The starting design is a 91-residue minibinder directed at a light-independent protochlorophyllide reductase subunit B-like C-terminal domain-containing protein from Alicyclobacillaceae. All structures and outcomes here are computed, and none is measured.

Target sequence, possibly a single domain: MNYTDQSKQLLDELLSPIPFFARPMAKKMIEKQIFAEAQQAGHETVTEEDVLRGYIIAGAKKEADRDRIKKFLTEKGYDLSKYEDLLA

Starting binder sequence: SETEEERLTRLINRAVDKHEDPFLKIADGEELSEEEKRESKEDLKNVLRALAYFKRRGDLFAGLVFDNMRDNIKENMGDMGEVIDLIDELE

Binder helices 1 and 2 surround target Phe21, and helix 1 also covers target Pro24, Met25 and Lys28. Helix 3 lies against target Met29 and places binder Phe61 among target Ile18, Ile30, Tyr55 and Gly59. Each round mutates the parent sequence, meaning the best binder so far.

## Round 1

The mutation p.Asp28Ser replaces a helix 1 aspartate that forms a salt bridge with target Lys28. Judged against the parent sequence, it confers diminished predicted binding and is dropped. Serine still touches Lys28 and gains a backbone hydrogen bond to target Lys32, which apparently does not make up for the charge pair.

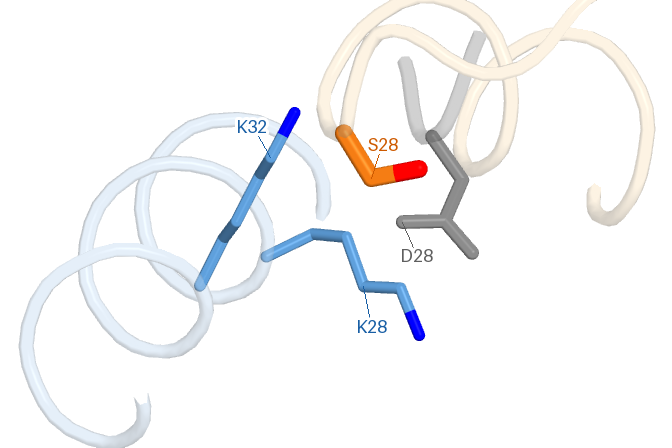
Binder p.Asp28Ser, with the old side chain gray, the new one orange, and target Lys28 and Lys32 blue. Throughout, dashed lines are the polar contacts of just the one model drawn; the description keeps to bonds found in a majority of the models.

## Round 2

In helix 3, p.Asp67Gln alters a residue that only grazes target Lys62. The change seems to hurt predicted binding greatly and is discarded. No reliable pose emerges. Lost attraction to the lysine may contribute, but so slight a contact explains little.

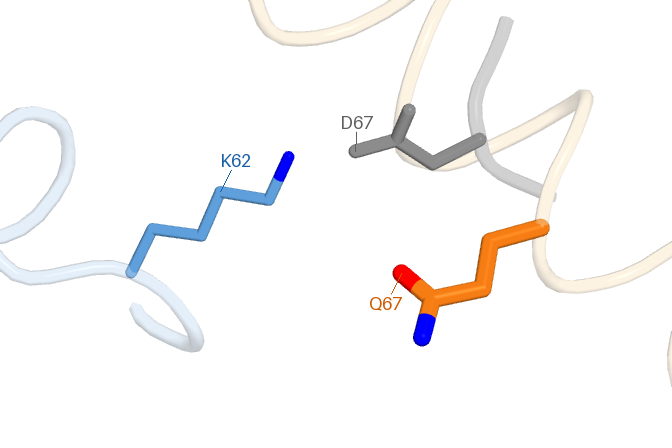
Binder p.Asp67Gln with target Lys62.

## Round 3

The same aspartate near target Lys62 becomes a β-branched residue in p.Asp67Thr. If the binder takes this on, its engagement will likely be severely impaired, so aspartate stays. The binder again cannot be placed with confidence. Both replacements are neutral, hinting that the charge matters.

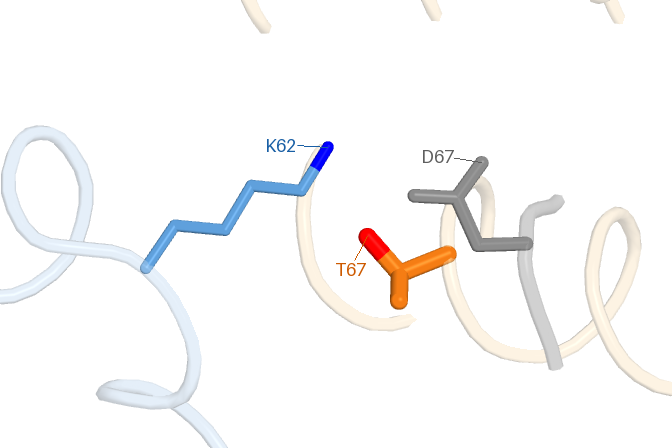
Binder p.Asp67Thr with target Lys62.

## Round 4

The mutation p.Leu64Phe enlarges a helix 3 residue resting on target Gly59. The variant's affinity probably sinks far below that of the parent sequence, which is retained. The bound arrangement is uncertain; a rigid ring may fit poorly so close to the target backbone.

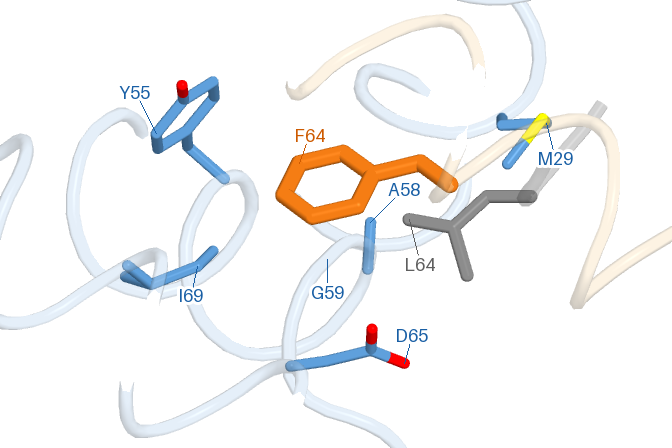
Binder p.Leu64Phe with target Met29, Ala58 and Gly59.

## Round 5

Early in helix 3, p.Leu60Tyr replaces a leucine lying against target Asp65 and Ile69. If this mutation were adopted, binding would probably be badly compromised, so it is not. No dependable complex forms in the model, possibly because tyrosine is too long for the site.

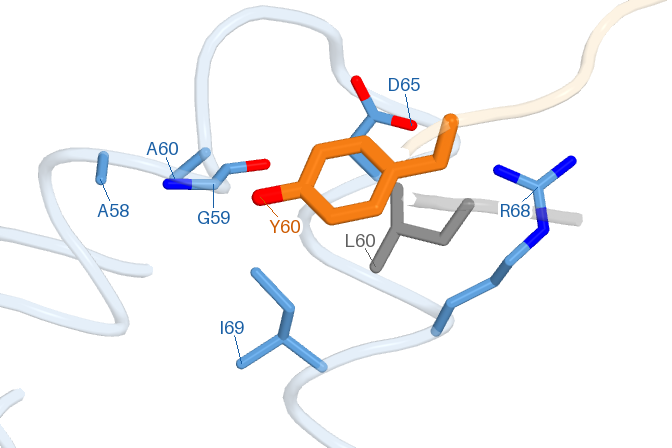
Binder p.Leu60Tyr with target Asp65, Arg68 and Ile69.

## Round 6

The mutation p.Phe61Trp enlarges the helix 3 ring seated among target Ile18, Ile30, Tyr55 and Gly59. Judged against the parent sequence, it confers greatly improved predicted binding and is carried forward.

Tryptophan keeps those contacts, reaches target Ala58 and hydrogen-bonds to target Tyr55. The indole probably fills the pocket more completely while supplying a donor that phenylalanine lacks. The gain comes even though target Lys28 loses its contact with binder Leu24 and its salt bridge to binder Asp28.

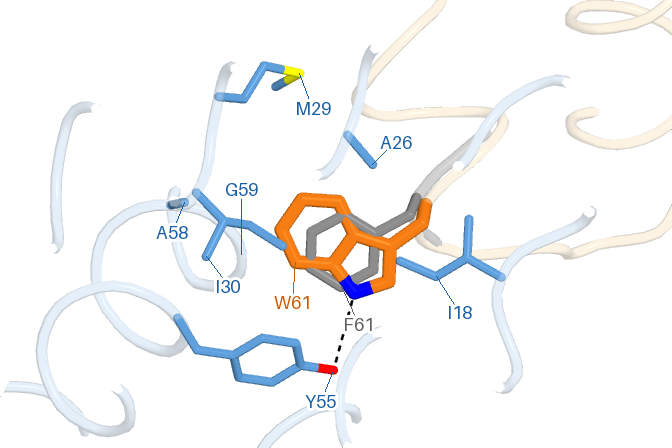
Binder p.Phe61Trp with target Ile18, Ile30, Tyr55 and Ala58.

## Round 7

This round combines p.His19Tyr in helix 1, p.Leu64Ala in helix 3 and p.Met77Asp in a loop. Only the leucine has a steady partner, target Gly59. The combination seems to hurt predicted binding and is dropped.

Alanine merely brushes target Met29 and Ala58, and the other two positions remain unengaged. The binder shifts, taking its Leu24 off target Pro24 and Met25. Lost bulk at position 64 is a plausible cause, though not an isolated one.

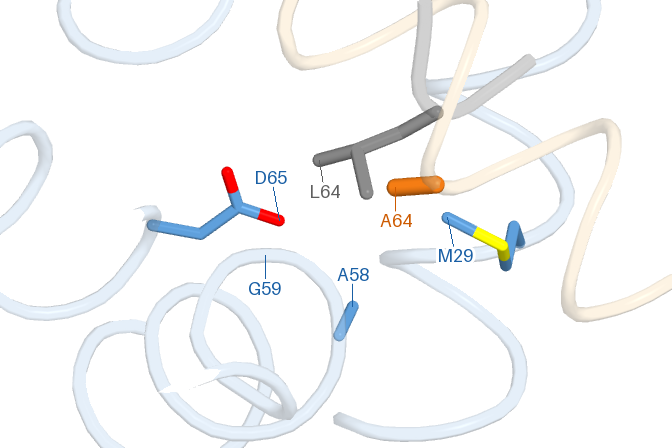
Binder p.Leu64Ala with target Met29, Ala58 and Gly59.

## Round 8

In helix 3, p.Val65Tyr replaces a valine nestled against target Met25, Ala26 and Met29. With this mutation, engagement will likely be strongly impaired, and valine is kept. The model finds no convincing placement, suggesting too little room for an aromatic ring.

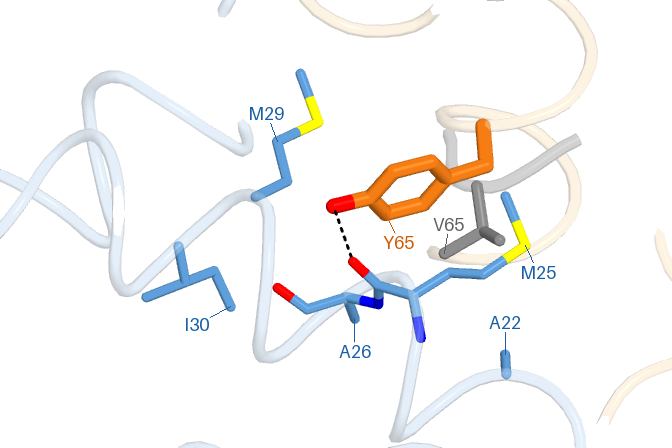
Binder p.Val65Tyr with target Met25, Ala26 and Met29.

## Round 9

The mutations p.Phe23Arg, p.Asp59Leu and p.Leu64Phe alter, respectively, a helix 1 residue grazing target Met25, a loop residue on target Pro19 and the leucine on target Gly59. The variant's affinity probably falls far below that of the parent sequence, and it is set aside.

The new side chains meet target Met25, Pro19 and Met29 in turn, but binder Leu60 loses target Asp65 and binder Val65 loses target Met29. The new ring may disturb helix 3, consistent with round 4, although the other mutations could contribute.

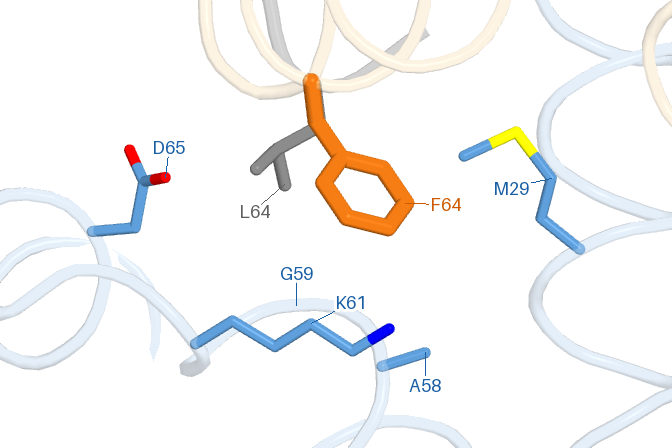
Binder p.Leu64Phe with target Met29, Gly59 and Asp65.

## Round 10

Here p.Ala27Glu and p.Asp28Gln in helix 1 join p.Ala50Tyr in helix 2, at positions touching target Met25, Lys28 and Phe21, respectively. If these were adopted, binding would probably be heavily compromised, so the parent sequence stands.

Glutamate contacts target Met29, glutamine has no stable partner, and tyrosine stays on target Phe21. Binder Asp67 gains a salt bridge to target Lys62, but binder Leu24 leaves target Pro24 and Met25. Placing a charge beside the methionines may be part of the cost.

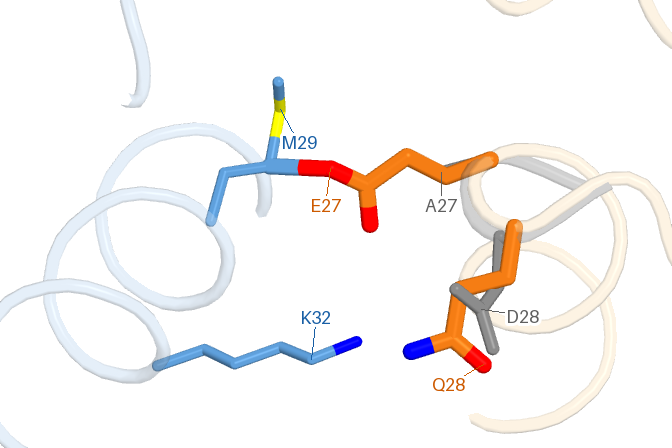
Binder p.Ala27Glu and p.Asp28Gln with target Met29 and Lys32, the old binder overlaid on the new pose.

## Round 11

The mutation p.Ala27Ile enlarges the helix 1 alanine that touches target Met25. Judged against the parent sequence, it confers improved predicted binding and is carried forward.

Isoleucine spans target Met25, Lys28 and Met29, and its branched hydrocarbon probably fills space that alanine leaves open. Binder Val16 now reaches target Phe21, and the salt bridge from binder Asp28 returns. Binder Leu24 trades target Pro24 for Lys28.

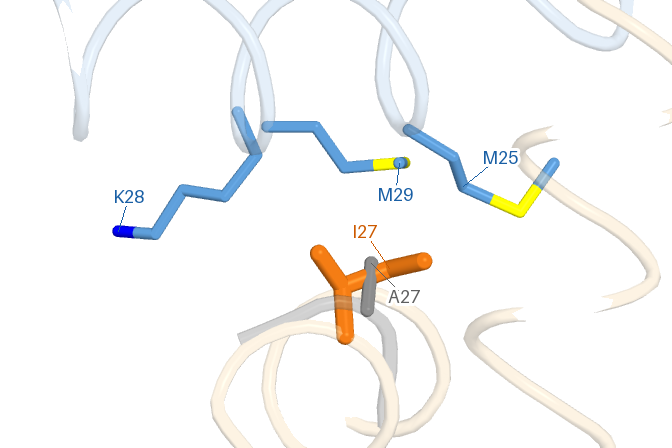
Binder p.Ala27Ile with target Met25, Lys28 and Met29.

## Round 12

In helix 1, p.Phe23Val shrinks a residue now resting on target Met25. The change seems to hurt predicted binding and is not kept. Valine retains that contact, but binder Val16, Phe54 and Met69 lose target Phe21, Pro19 and Met25, respectively. The ring may therefore support the surrounding packing.

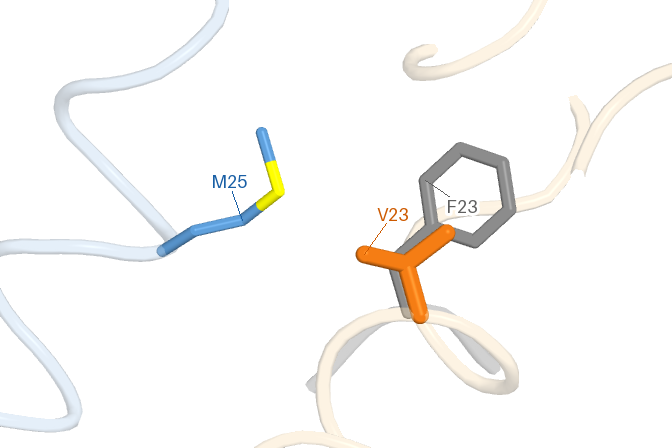
Binder p.Phe23Val with target Met25.

## Round 13

The loop mutation p.Asp59Gly accompanies p.Leu60Met and p.Asn68Asp in helix 3. On the target, the original aspartate touches Pro19, the leucine Asp65 and Ile69, and the asparagine Met29. If the binder takes on all three, engagement will likely be much impaired, so they are rejected.

Glycine gives up target Pro19, methionine adds target Arg68, and the new aspartate stays on target Met29. A looser loop or a charge against methionine could be responsible, but the effects cannot be separated.

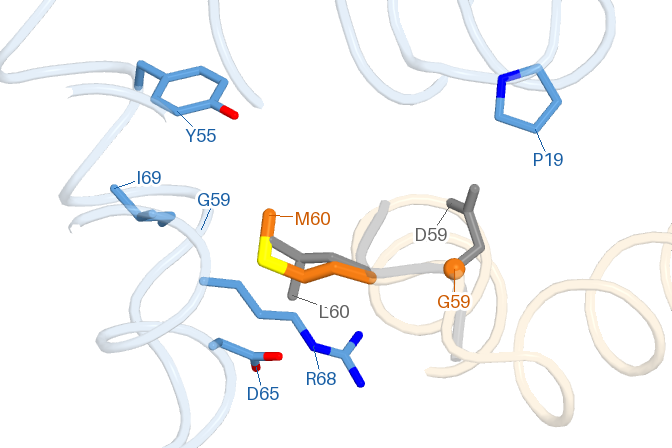
Binder p.Leu60Met and p.Asp59Gly with target Pro19, Asp65, Arg68 and Ile69.

## Round 14

The mutation p.Leu24Glu puts a charge on a helix 1 position contacting target Met25 and Lys28. The variant's affinity probably drops far below that of the parent sequence, and leucine remains. Glutamate only skims the lysine and forms no salt bridge, suggesting that this site depends on nonpolar packing.

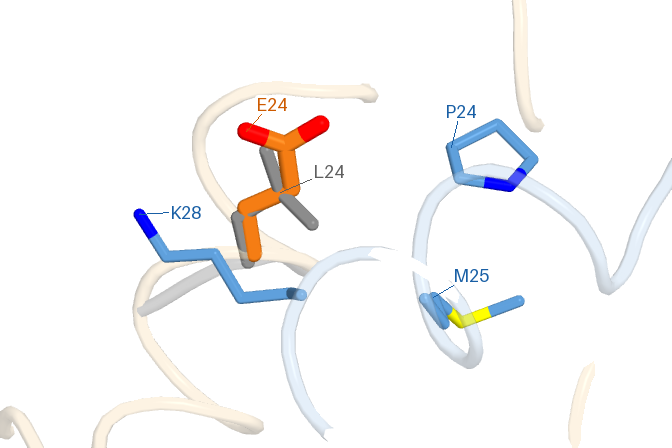
Binder p.Leu24Glu with target Pro24, Met25 and Lys28.

## Round 15

The mutations p.Val16Ala, p.Leu64Ile and p.Asn68Ala affect residues on target Phe21, Gly59 and Met29, respectively. If they were adopted, binding would probably be severely compromised, so none is kept.

Isoleucine adds target Met29, Ile30 and Ala58, and binder Ala68 keeps Met29. However, the binder shifts: its Ala16 scarcely reaches target Phe21, and its Ala50 and Leu51 lose that ring. Uncovering Phe21 may outweigh the added contacts.

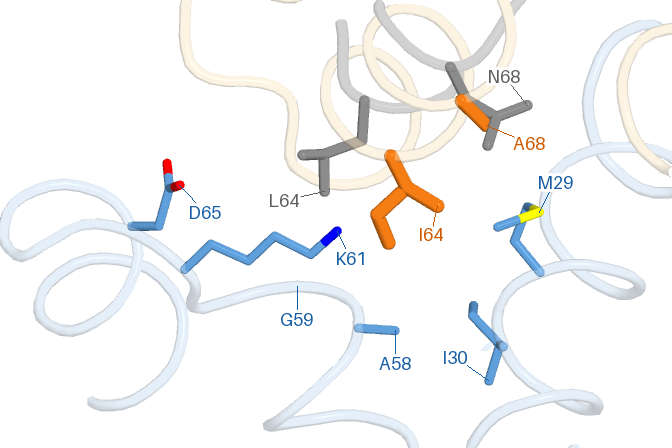
Binder p.Leu64Ile and p.Asn68Ala with target Met29, Ile30, Ala58 and Gly59.

## Round 16

This round combines p.Val16Arg, p.Ile27Leu and p.Leu60Ala. On the target, the valine touches Phe21, the isoleucine Met25, Lys28 and Met29, and the leucine Asp65 and Ile69. Judged against the parent sequence, the set confers greatly diminished predicted binding and is dropped.

Arginine reaches target Phe21 and Pro24, but the new leucine misses target Lys28 and alanine makes no lasting contact. Binder Ala50 and Leu51 again leave target Phe21. Thinner packing at several sites is the likely cause.

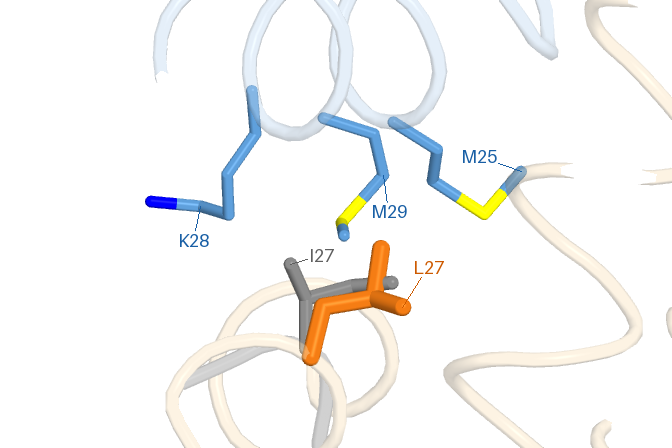
Binder p.Ile27Leu with target Met25, Lys28 and Met29, the old binder overlaid on the new pose.

## Round 17

The mutation p.Trp61Arg replaces the indole that lies against target Ile18 and Ile30 and hydrogen-bonds to target Tyr55. The change seems to hurt predicted binding severely, and tryptophan stays. No trustworthy pose results, probably because a charged, flexible side chain suits this largely nonpolar pocket poorly.

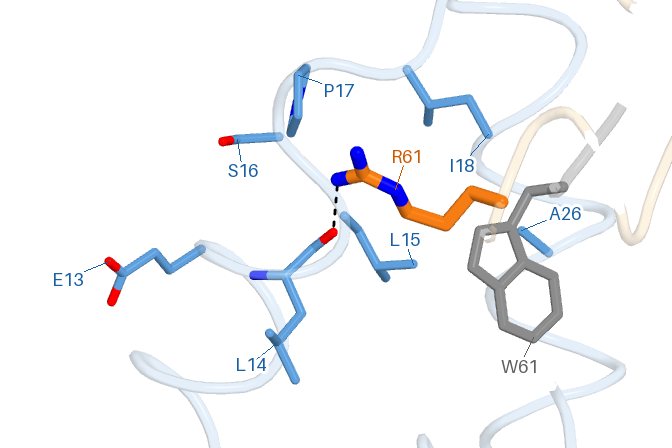
Binder p.Trp61Arg with target Pro17, Ile18 and Ala26.

## Round 18

The mutations p.Ile12Ala, p.Asn68Thr and p.Met80Ala alter a helix 1 residue on target Phe21, a helix 3 residue on target Met29 and a loop residue without a steady target contact. If the binder takes them on, engagement will likely be enhanced, and all three are kept.

Binder Ala12 and Thr68 retain the same partners. Binder Val16 gains target Met25, which binder Phe23 and Met69 lose, while binder Glu20 and Leu24 gain target Pro24. A smaller residue 12 may let helix 1 settle better, but no single mutation can be credited.

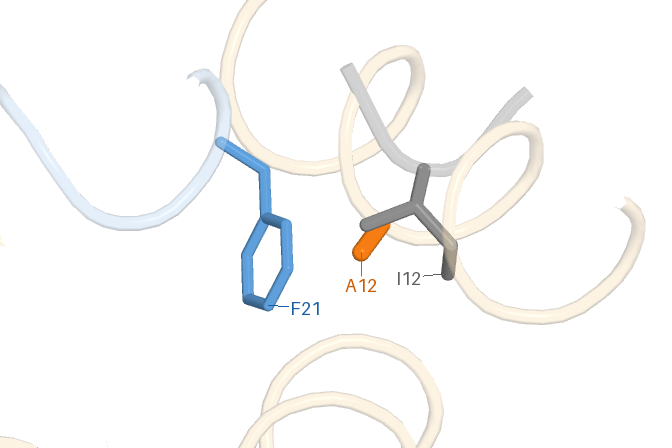
Binder p.Ile12Ala with target Phe21.

## Final design and target preferences

The best design overall carries p.Ile12Ala, p.Ala27Ile, p.Phe61Trp, p.Asn68Thr and p.Met80Ala. It ranks far above the start in predicted binding, with a confidently modelled interface.

Final binder sequence: SETEEERLTRLANRAVDKHEDPFLKIIDGEELSEEEKRESKEDLKNVLRALAYFKRRGDLWAGLVFDTMRDNIKENMGDAGEVIDLIDELE

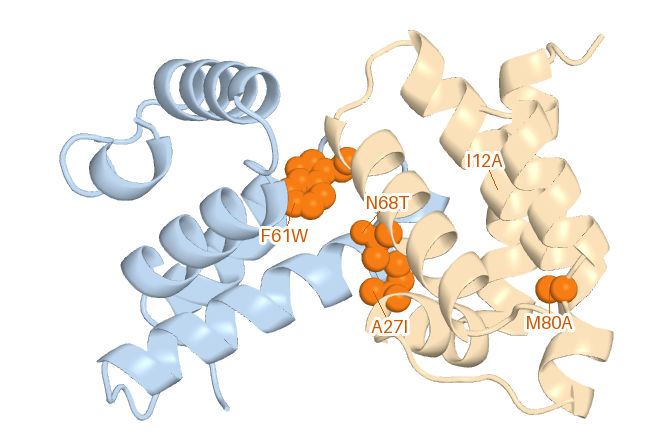
The final complex, with the target pale blue, the binder pale orange and side chains that differ from the start as orange spheres.

The predictions favor tryptophan at binder position 61, filling the pocket beside target Tyr55, and isoleucine at 27, spanning target Met25, Lys28 and Met29. They also favor keeping binder Phe23, Leu24, Asp28 and Asp67, with moderate aliphatic side chains at Leu60, Leu64 and Val65. Combined mutations suggest, less directly, that target Phe21 should stay enclosed by nonpolar residues at binder positions 12, 16, 50, 51 and 54. The predictions disfavor aromatic rings at binder positions 60, 64 and 65, and charged replacements at 24 and 61.